The target was the CHC2 zinc finger domain-containing protein from Mucilaginibacter, possibly a single domain of it; zinc fingers of this family are best known from bacterial DNA primases. The binder was a minibinder of 92 residues. Every structure and every verdict below came from computation, not from a laboratory measurement.

Target sequence: MTILAGVITANFYMSVTSSNLVNLAAKYMILKESRRSLRGQCPFHEDAGESLMISPDKNIFKCFGCGKEGGPAEFKFAIEQLNKA

Starting binder sequence: SNPYPYSFDEAIRLLRNIVEIVGDESVKVDADFERRVREEHEYELYEVIAEMERLLRAHGLSIYDVKAEELSPELRRELKVEAHELYFIANQ

Predicted complex (target, then binder):
């Protein structure tokens, strides 16, 4: 994010509130701001850290712990697999 | 202008070294990554390196000569998070 905090903050919040992936992921995990993305504890594996990152602007995620990644469809699919276990 | 004390070549070299000593196979600092960062994410690279340096200094270590055995599990994890953030941004 740029140092023009008012502008960046507004753009970032607008991206977060309008992102299909962020809205979906927020149902299953607590998300916090991390530079130009969101991150939190991955719901798909036993995550000792905050390994799952979401780009609200690009509407994508990646977990650096378990390797799952993609958009809202991929996130929903991973949630569905978790419920079948 | 660059407000950080690093040149690009120095910063990318430091990143590559840190990724190697933390043992993070999920981050590949290859030619394509370096090109993308140089073209579109130079400032983010400097921010990440500056934060890694701050973390290391807080534990009495230097980013220029730190070794894998000097990293506590917690510090290793924090350094990985910084590398992950840059990698995630650069691969979008």
């Amino acid at each position: 994010m740029t140092i023009l905090a008012g502008v960046i903050t507004a753009n970032f919040y607008m991206s977060v509130t309008s992102s299909n992936l962020v809205n979906l992921a927020a149902k299953y995990m607590i998300l916090k701001e991390s530079r130009r993305s969101l991150r939190g504890q991955c719901p798909f594996h036993e995550d000792a850290g905050e390994s799952l990152m979401i780009s609200p602007d690009k509407n994508i995620f990646k977990c650096f712990g378990c390797g799952k990644e993609g958009g809202p469809a991929e996130f929903k699919f991973a949630i569905e697999q978790l419920n079948k276990a | 202008s660059n407000p950080y004390p690093y040149s690009f070549d120095e910063a990318i070299r430091l990143l590559r070294n840190i990724v190697e000593i933390v043992g993070d196979e999920s981050v590949k600092v290859d030619a394509d990554f370096e090109r993308r960062v140089r073209e579109e994410h130079e400032y983010e690279l400097y921010e990440v390196i500056a934060e890694m340096e701050r973390l290391l200094r807080a534990h009495g270590l230097s980013i220029y000569d730190v070794k894998a055995e000097e990293l506590s599990p917690e510090l290793r994890r924090e350094l990985k998070v910084e590398a992950h953030e840059l990698y995630f941004i650069a691969n979008q």

The site poses a mixed chemical problem. One part is greasy: the target's Met53, Ile54, Ile60 and Phe61 lie on strands, with Phe64 in a nearby loop. Beside it is a strongly positive part, where Arg35 and Arg36 sit in a loop and Arg39 on a strand. Ser34, Ser37 and Ser55 add small polar groups that can hydrogen-bond. A binder therefore has to bury nonpolar surface and also answer positive charge, within a small area.

The starting design met this site mostly with helix 3. Its Phe88 lay across the greasy strands, His84 and Tyr87 reached Phe64, and Glu82 and Glu85 faced Arg35. From helix 2, Glu44 and Glu47 formed salt bridges with Arg36. Each variant below was compared with the incumbent, the best design up to that point, which at first was the starting design.

## Trial 1: Glu85Gln + Phe88Trp

Both mutations were on helix 3. In the incumbent, Glu85 hydrogen-bonded to the target's Ser34 and packed against Ser34, Arg35 and Met53. Phe88 packed against Ser37, Met53, Ile54, Ser55, Ile60, Phe61, Lys62 and Phe64.

Predicted binding was reduced, and the incumbent stayed. Gln85 actually gained modelled hydrogen bonds, reaching Ser34, Arg35, Ser37 and Arg39, while Trp88 lost Ser37 and Phe64. One possible reason is that glutamine is neutral, so it gave up a negative charge beside arginines; the pair alone cannot show which mutation did the harm.

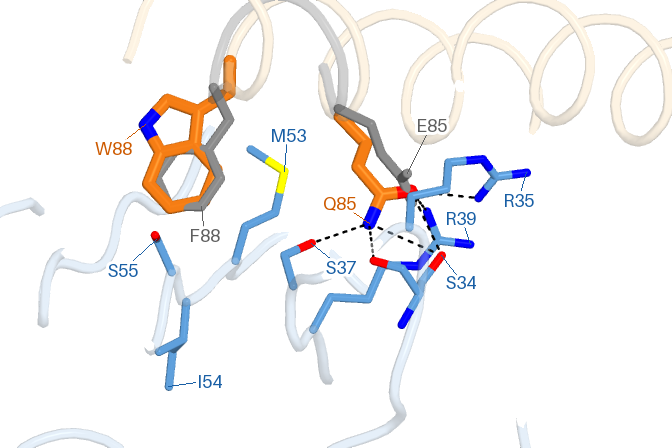
Glu85Gln and Phe88Trp, with the old side chains in gray, the new ones in orange and the target's Ser34, Arg35, Ser37, Arg39, Met53, Ile54 and Ser55 in blue. Each close-up shows one of several predicted models, with close polar atoms joined by dashes; the discussion ignores those that don't recur across predictions.

## Trial 2: Ser26Gly + Tyr87Leu

Ser26, in a binder loop, made only slight contact with the target's Phe64. Tyr87, on helix 3, packed against the same phenylalanine.

The modelled interaction got weaker, so neither mutation was kept. Leu87 still packed against Phe64, but Gly26 had no lasting contact with the target. Leucine offers no aromatic ring to Phe64, which may have mattered, though the loop mutation could equally have contributed.

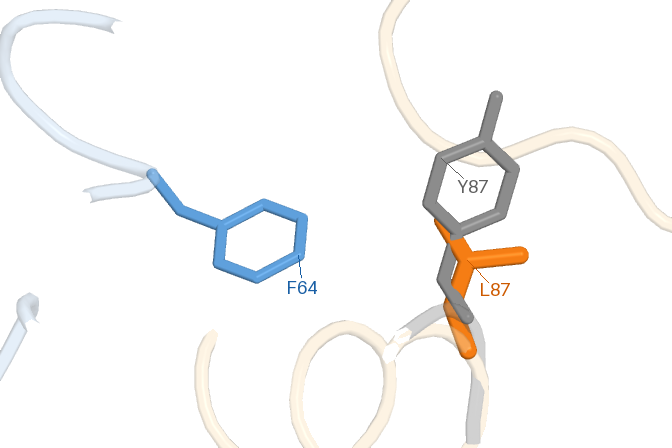
Ser26Gly + Tyr87Leu, seen at Tyr87Leu with the target's Phe64.

## Trial 3: Phe88Tyr

This single mutation added one hydroxyl group to the ring of Phe88, which in the incumbent covered the greasy strands and Phe64.

The variant was predicted to bind much worse, and the incumbent was retained. The modelling did not settle on a dependable placement for the complex, so there were no new contacts to interpret. A likely reason is that the added hydroxyl was poorly suited to such nonpolar surroundings.

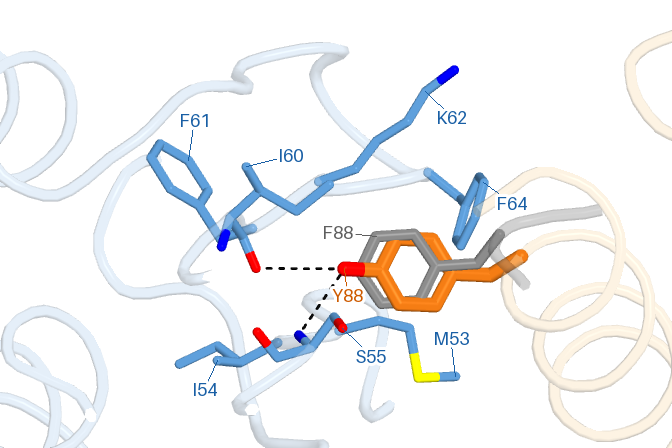
Phe88Tyr with the target's Met53, Ile54, Ser55, Ile60, Phe61, Lys62 and Phe64.

## Trial 4: Phe88Trp

Here the tryptophan from the first trial was tested alone, replacing the same Phe88 and its broad set of contacts.

The modelled interface deteriorated, and phenylalanine stayed in the incumbent. Trp88 kept every contact of Phe88 except Ser37. Around it, His84 lost Met53 and Tyr87 lost Phe64, although Arg77 gained a contact with Ala48. The larger ring system may have disturbed its neighbors. Tryptophan alone was thus enough to lower the prediction, which leaves the effect of Glu85Gln in the first trial unresolved.

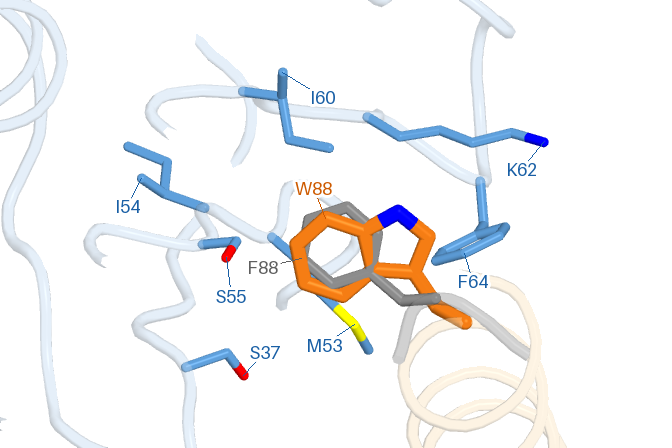
Phe88Trp with the target's Ser37, Met53, Ile54, Ser55, Ile60, Lys62 and Phe64.

## Trial 5: Val81Glu + Glu82Asp

These neighbors sat on helix 3. Val81 packed against the target's Arg39, and Glu82 made a salt bridge with Arg35.

Predicted binding was essentially unchanged, and the incumbent was not replaced. The side chain of Glu81 hydrogen-bonded to the backbone of the target's Glu50, but it also set two negative charges close together. Asp82, one carbon shorter than glutamate, only grazed Arg35 and Arg39. Val48 and Arg77 gained contacts with Arg35 and Ala48, while Gln92 lost Ile60. Gains and losses may simply have offset each other.

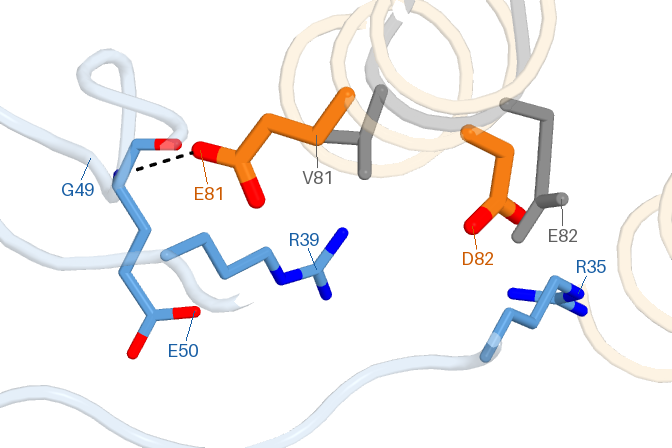
Val81Glu + Glu82Asp with the target's Arg35, Arg39, Gly49 and Glu50.

## Trial 6: His84Leu

His84, on helix 3, packed against the target's Met53 and Phe64. The mutation replaced its polar ring with a purely nonpolar side chain.

The result was a weaker modelled interaction, and histidine was kept. Leu84 held on to Phe64 but lost Met53, and Tyr87 also lost Phe64; Val48 gained a contact with Arg35. Leucine's lack of any polar group may have been a drawback here, despite the greasy residues nearby.

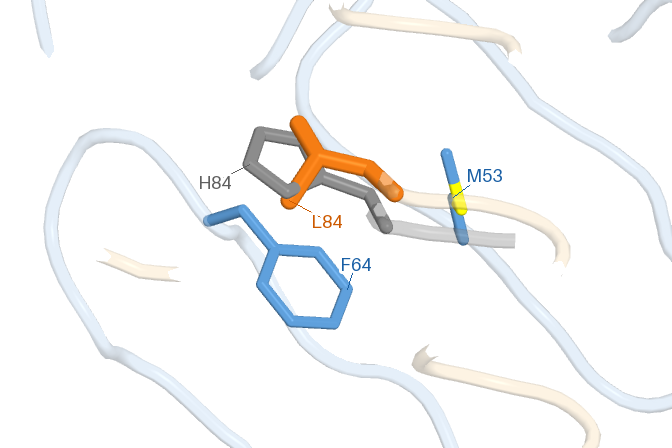
His84Leu with the target's Met53 and Phe64.

## Trial 7: Glu85Phe

Glu85 hydrogen-bonded to Ser34 and packed against Ser34, Arg35 and Met53. This mutation exchanged its negative charge for an aromatic ring.

Predicted binding was greatly reduced, and Glu85 remained. No reliable arrangement of the two proteins emerged, so the contacts of Phe85 are unknown. Phenylalanine can neither hydrogen-bond to Ser34 through its side chain nor balance the charge of Arg35, a plausible cause of the large loss.

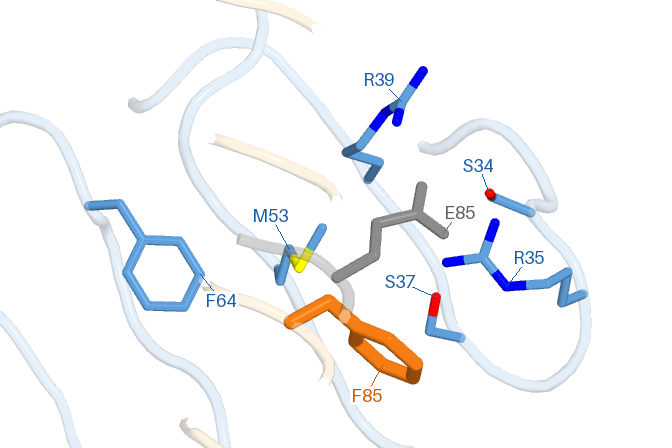
Glu85Phe with the target's Ser34, Arg35, Ser37, Arg39, Met53 and Phe64.

## Trial 8: His84Met

The incumbent's His84, in contact with Met53 and Phe64, was this time replaced by methionine, which is long, flexible and nonpolar.

The variant was predicted to bind worse, and His84 stayed. Met84 packed against both Met53 and Phe64, just as histidine had, so the contacts do not explain the loss. As with leucine, the missing polar group is a possible reason.

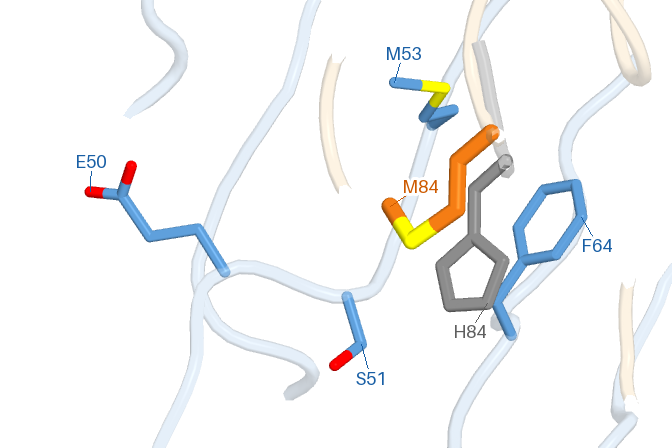
His84Met with the target's Glu50, Ser51, Met53 and Phe64.

## Trial 9: Glu47Val + Val48Glu

This variant in effect moved a negative charge one position along helix 2. Glu47 had a salt bridge with the target's Arg36, while Val48 only brushed Arg35.

The modelled interface deteriorated, and neither mutation was adopted. Glu48 did form salt bridges, with both Arg35 and Arg36, and Val47 touched Arg35 lightly. On helix 3, however, Glu85 lost its packing against Arg35, and Tyr87 and Phe88 both lost Phe64. The new charge pairs apparently did not make up for those losses.

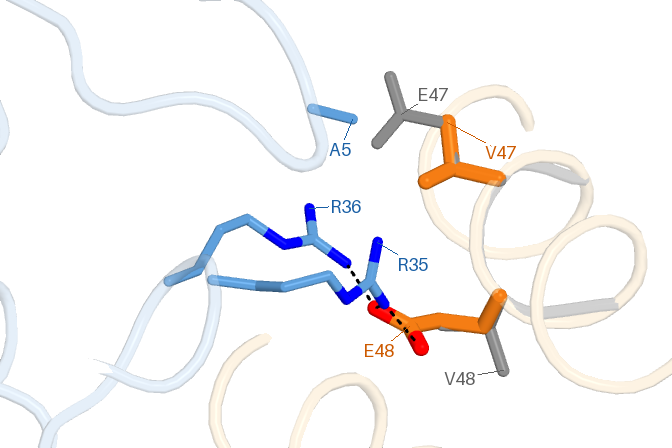
Glu47Val + Val48Glu with the target's Ala5, Arg35 and Arg36, the old binder being laid onto the new pose.

## Trial 10: Glu47Ser + Val81Ile

Glu47, on helix 2, again began with its salt bridge to Arg36. Val81, on helix 3, packed against Arg39.

Predicted binding was improved, and both mutations were carried forward into a new incumbent. Ser47 hydrogen-bonded to Arg35 through both its backbone and its side chain, and packed against it. Ile81 kept Arg39 and added Glu50 and Phe64. His41, Val48 and Arg77 gained contacts with Arg36, Arg35 and Ala48, whereas Tyr87 and Phe88 lost Phe64 and Gln92 lost Ile60. Isoleucine's extra carbon could account for its wider reach, but the two mutations were not tested apart.

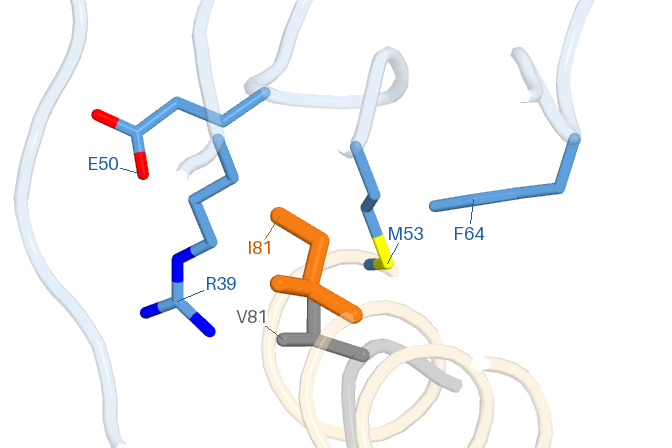
Glu47Ser + Val81Ile, seen at Val81Ile with the target's Arg39, Glu50, Met53 and Phe64.

## Trial 11: His84Arg

In the new incumbent, His84 still packed against Met53 and Phe64. Arginine brought a longer side chain with a positive charge at its end.

The modelled interaction got stronger, and Arg84 joined the incumbent. It packed against the same two residues, while Ser26, Tyr87 and Phe88 all gained contact with Phe64. In exchange, Arg77 lost Ala48, and Ile81 lost Glu50 and Phe64. Arginine probably suited this position because its nonpolar stem can lie on greasy residues while its charged end stays polar, something neither leucine nor methionine can offer.

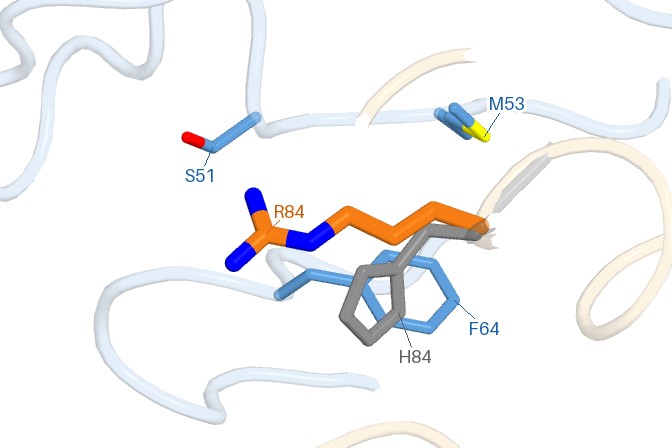
His84Arg with the target's Ser51, Met53 and Phe64.

## Trial 12: Leu55Ile

Leu55 lay on helix 2 and had no lasting contact with the target. The mutation only rearranged the carbons of a nonpolar side chain.

The prediction barely moved, and leucine was kept. Ile55 did not touch the target either, and the one change noted was that Ile89 lost its packing against Arg36. A near-neutral result is reasonable for so mild a change away from the interface.

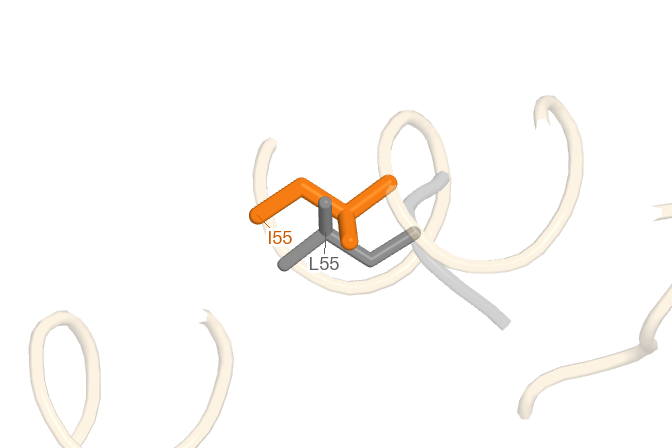
Leu55Ile, with no target residue close enough to be drawn.

## Trial 13: Val48Ile + Phe88Ile

Val48, on helix 2, made slight contact with Arg35. Phe88 held its full set of contacts, from Ser37 through the greasy strands to Phe64.

The variant was predicted to bind worse, so the incumbent stood. Ile88 lost Ser37 and Phe64, while Ile48 still only skimmed Arg35. Glu85 gained hydrogen bonds to Ser37 and to the backbone of Arg36, but Glu44 lost its salt bridge with Arg36, and His41 and Ser47 each lost a hydrogen bond. Isoleucine has no aromatic ring and covers less surface than phenylalanine, a likely part of the cause, though Val48Ile was changed too.

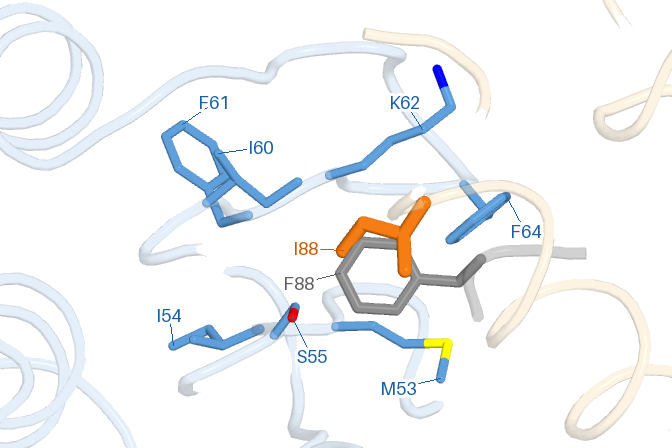
Val48Ile + Phe88Ile, seen at Phe88Ile with the target's Met53, Ile54, Ser55, Ile60, Phe61, Lys62 and Phe64.

## Trial 14: Phe88Trp

Tryptophan returned to position 88, now in an incumbent carrying Ser47, Ile81 and Arg84. Phe88 again began with its contacts from Ser37 to Phe64.

This time predicted binding was about the same, and phenylalanine was retained. Trp88 again lost only Ser37, which Glu85 now reached with a hydrogen bond; Ile89 shifted from Arg36 to Arg35. The cost seen earlier had disappeared, perhaps because the changed surroundings tolerated the larger ring better.

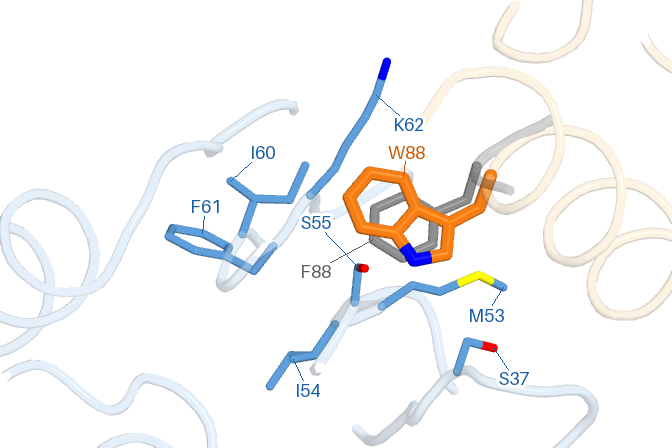
Phe88Trp with the target's Ser37, Met53, Ile54, Ser55, Ile60, Phe61 and Lys62.

## Trial 15: Glu82Leu

Glu82, on helix 3, made a salt bridge with Arg35. Leucine could not do so.

The modelled interface improved, and Leu82 was carried forward. The new side chain hardly met Arg35, but Glu44 and Glu51 on helix 2 both formed salt bridges with it. His41 lost its hydrogen bond to Arg36, and Glu85 lost Met53. Those two glutamates may have compensated for the lost charge; why the result was better, rather than merely equal, is not clear from the contacts.

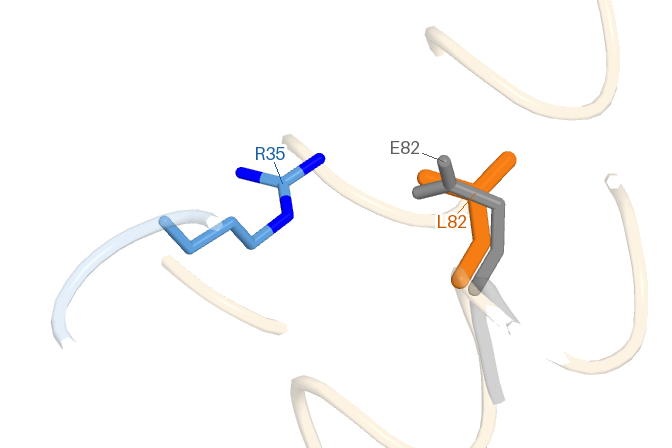
Glu82Leu with the target's Arg35.

## Trial 16: Tyr46Leu + Glu51Lys

Both positions were on helix 2. Tyr46 had no lasting contact with the target, whereas Glu51 held its recently formed salt bridge with Arg35.

Predicted binding was sharply reduced, and both mutations were dropped. The model gave no trustworthy placement, leaving the new contacts unknown. Lysine would put a positive charge where a negative one had faced Arg35, so repulsion is a reasonable suspicion, but Tyr46Leu may also have played a part.

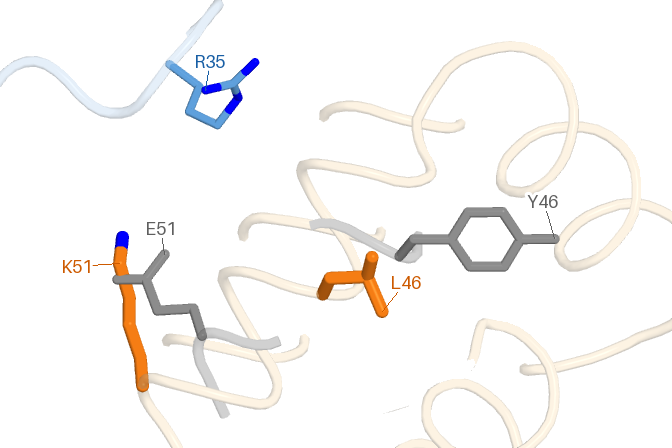
Tyr46Leu + Glu51Lys with the target's Arg35.

## Trial 17: Ser47Tyr

Ser47, introduced earlier on helix 2, hydrogen-bonded to Arg35. Tyrosine put a large aromatic ring in its place.

The modelled interaction became much weaker, and serine stayed. Tyr47 packed against Arg35 without the hydrogen bond. Nearby, Val48 lost its packing against Arg35, Glu51 lost its salt bridge there, and Glu85 lost its packing against Ser34. The bulk of tyrosine probably crowded out these neighbors.

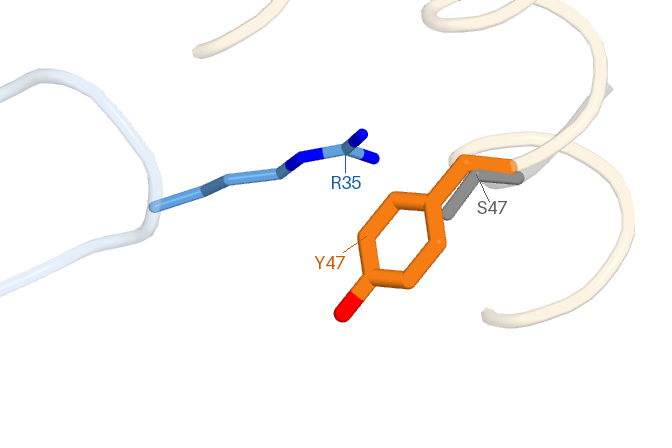
Ser47Tyr with the target's Arg35.

## Trial 18: Ser26Val + Val27Met

These loop neighbors both packed against the target's Phe64 in the incumbent. The mutations made both side chains larger, and position 26 nonpolar.

The variant was predicted to bind far worse, and the incumbent kept both original residues. Val26 and Met27 still packed against Phe64, so the contacts offer no explanation, and the two mutations cannot be separated.

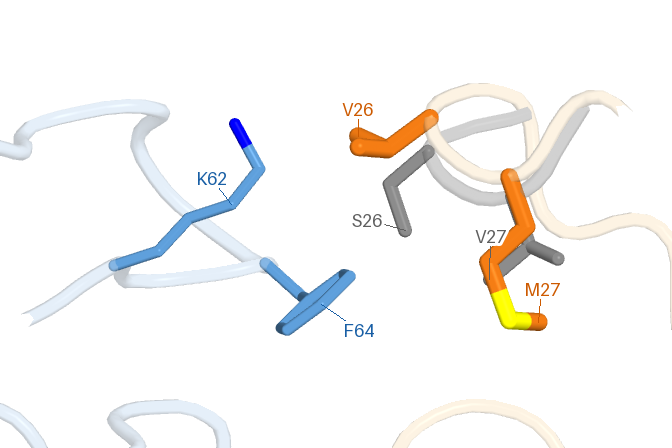
Ser26Val + Val27Met with the target's Lys62 and Phe64.

## The final design

The best design carried Glu47Ser, Val81Ile, Glu82Leu and His84Arg. It was predicted to bind much better than the starting design, and its modelled interface was confident. In that model, Arg84 also hydrogen-bonded to the target's Ser51.

Final binder sequence: SNPYPYSFDEAIRLLRNIVEIVGDESVKVDADFERRVREEHEYELYSVIAEMERLLRAHGLSIYDVKAEELSPELRRELKILARELYFIANQ

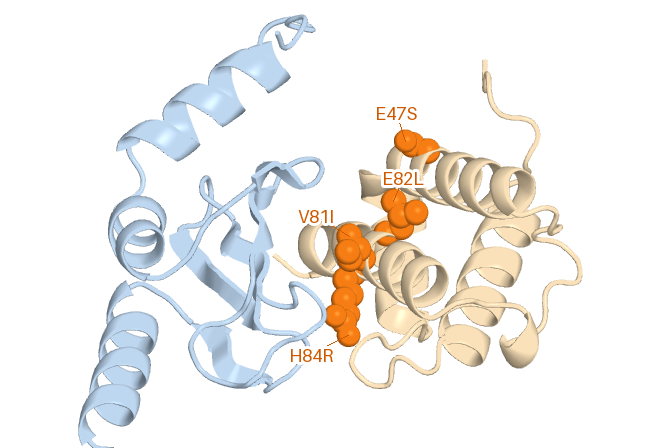
The whole final complex, with the target in pale blue, the binder in pale orange and the side chains that differ from the start as orange spheres.

## What this target wants from a binder

The predictions favored a broad aromatic side chain at position 88, over the target's Met53, Ile54, Ile60 and Phe61. Phenylalanine was never surpassed there. Tyrosine was much worse, isoleucine was worse alongside Val48Ile, and tryptophan went from harmful to neutral as the surroundings changed. At position 84, beside Met53 and Phe64, they favored a side chain both long and polar: arginine did better than histidine, and histidine better than leucine or methionine.

Around Arg35 and Arg36, negative charge was favored, but its position mattered. Glu85 was best left alone: phenylalanine was very poor there, while glutamine was tried only together with Trp88. Glu44 and Glu51 supplied salt bridges in the final model, and the lysine tested at 51, alongside Tyr46Leu, fared very badly. Glu82, by contrast, was better replaced by leucine. Position 47 favored small, polar serine over bulky tyrosine; serine's advantage over glutamate was seen only together with Val81Ile, so the credit remains shared.

Near Phe64, the predictions advise caution. Tyr87 and the loop residues Ser26 and Val27 were best kept, although they were changed only in pairs and no single residue can be blamed. The broader advice is to cover the greasy strands with an aromatic ring, face the arginines with well-placed acids, and avoid adding bulk beside Arg35.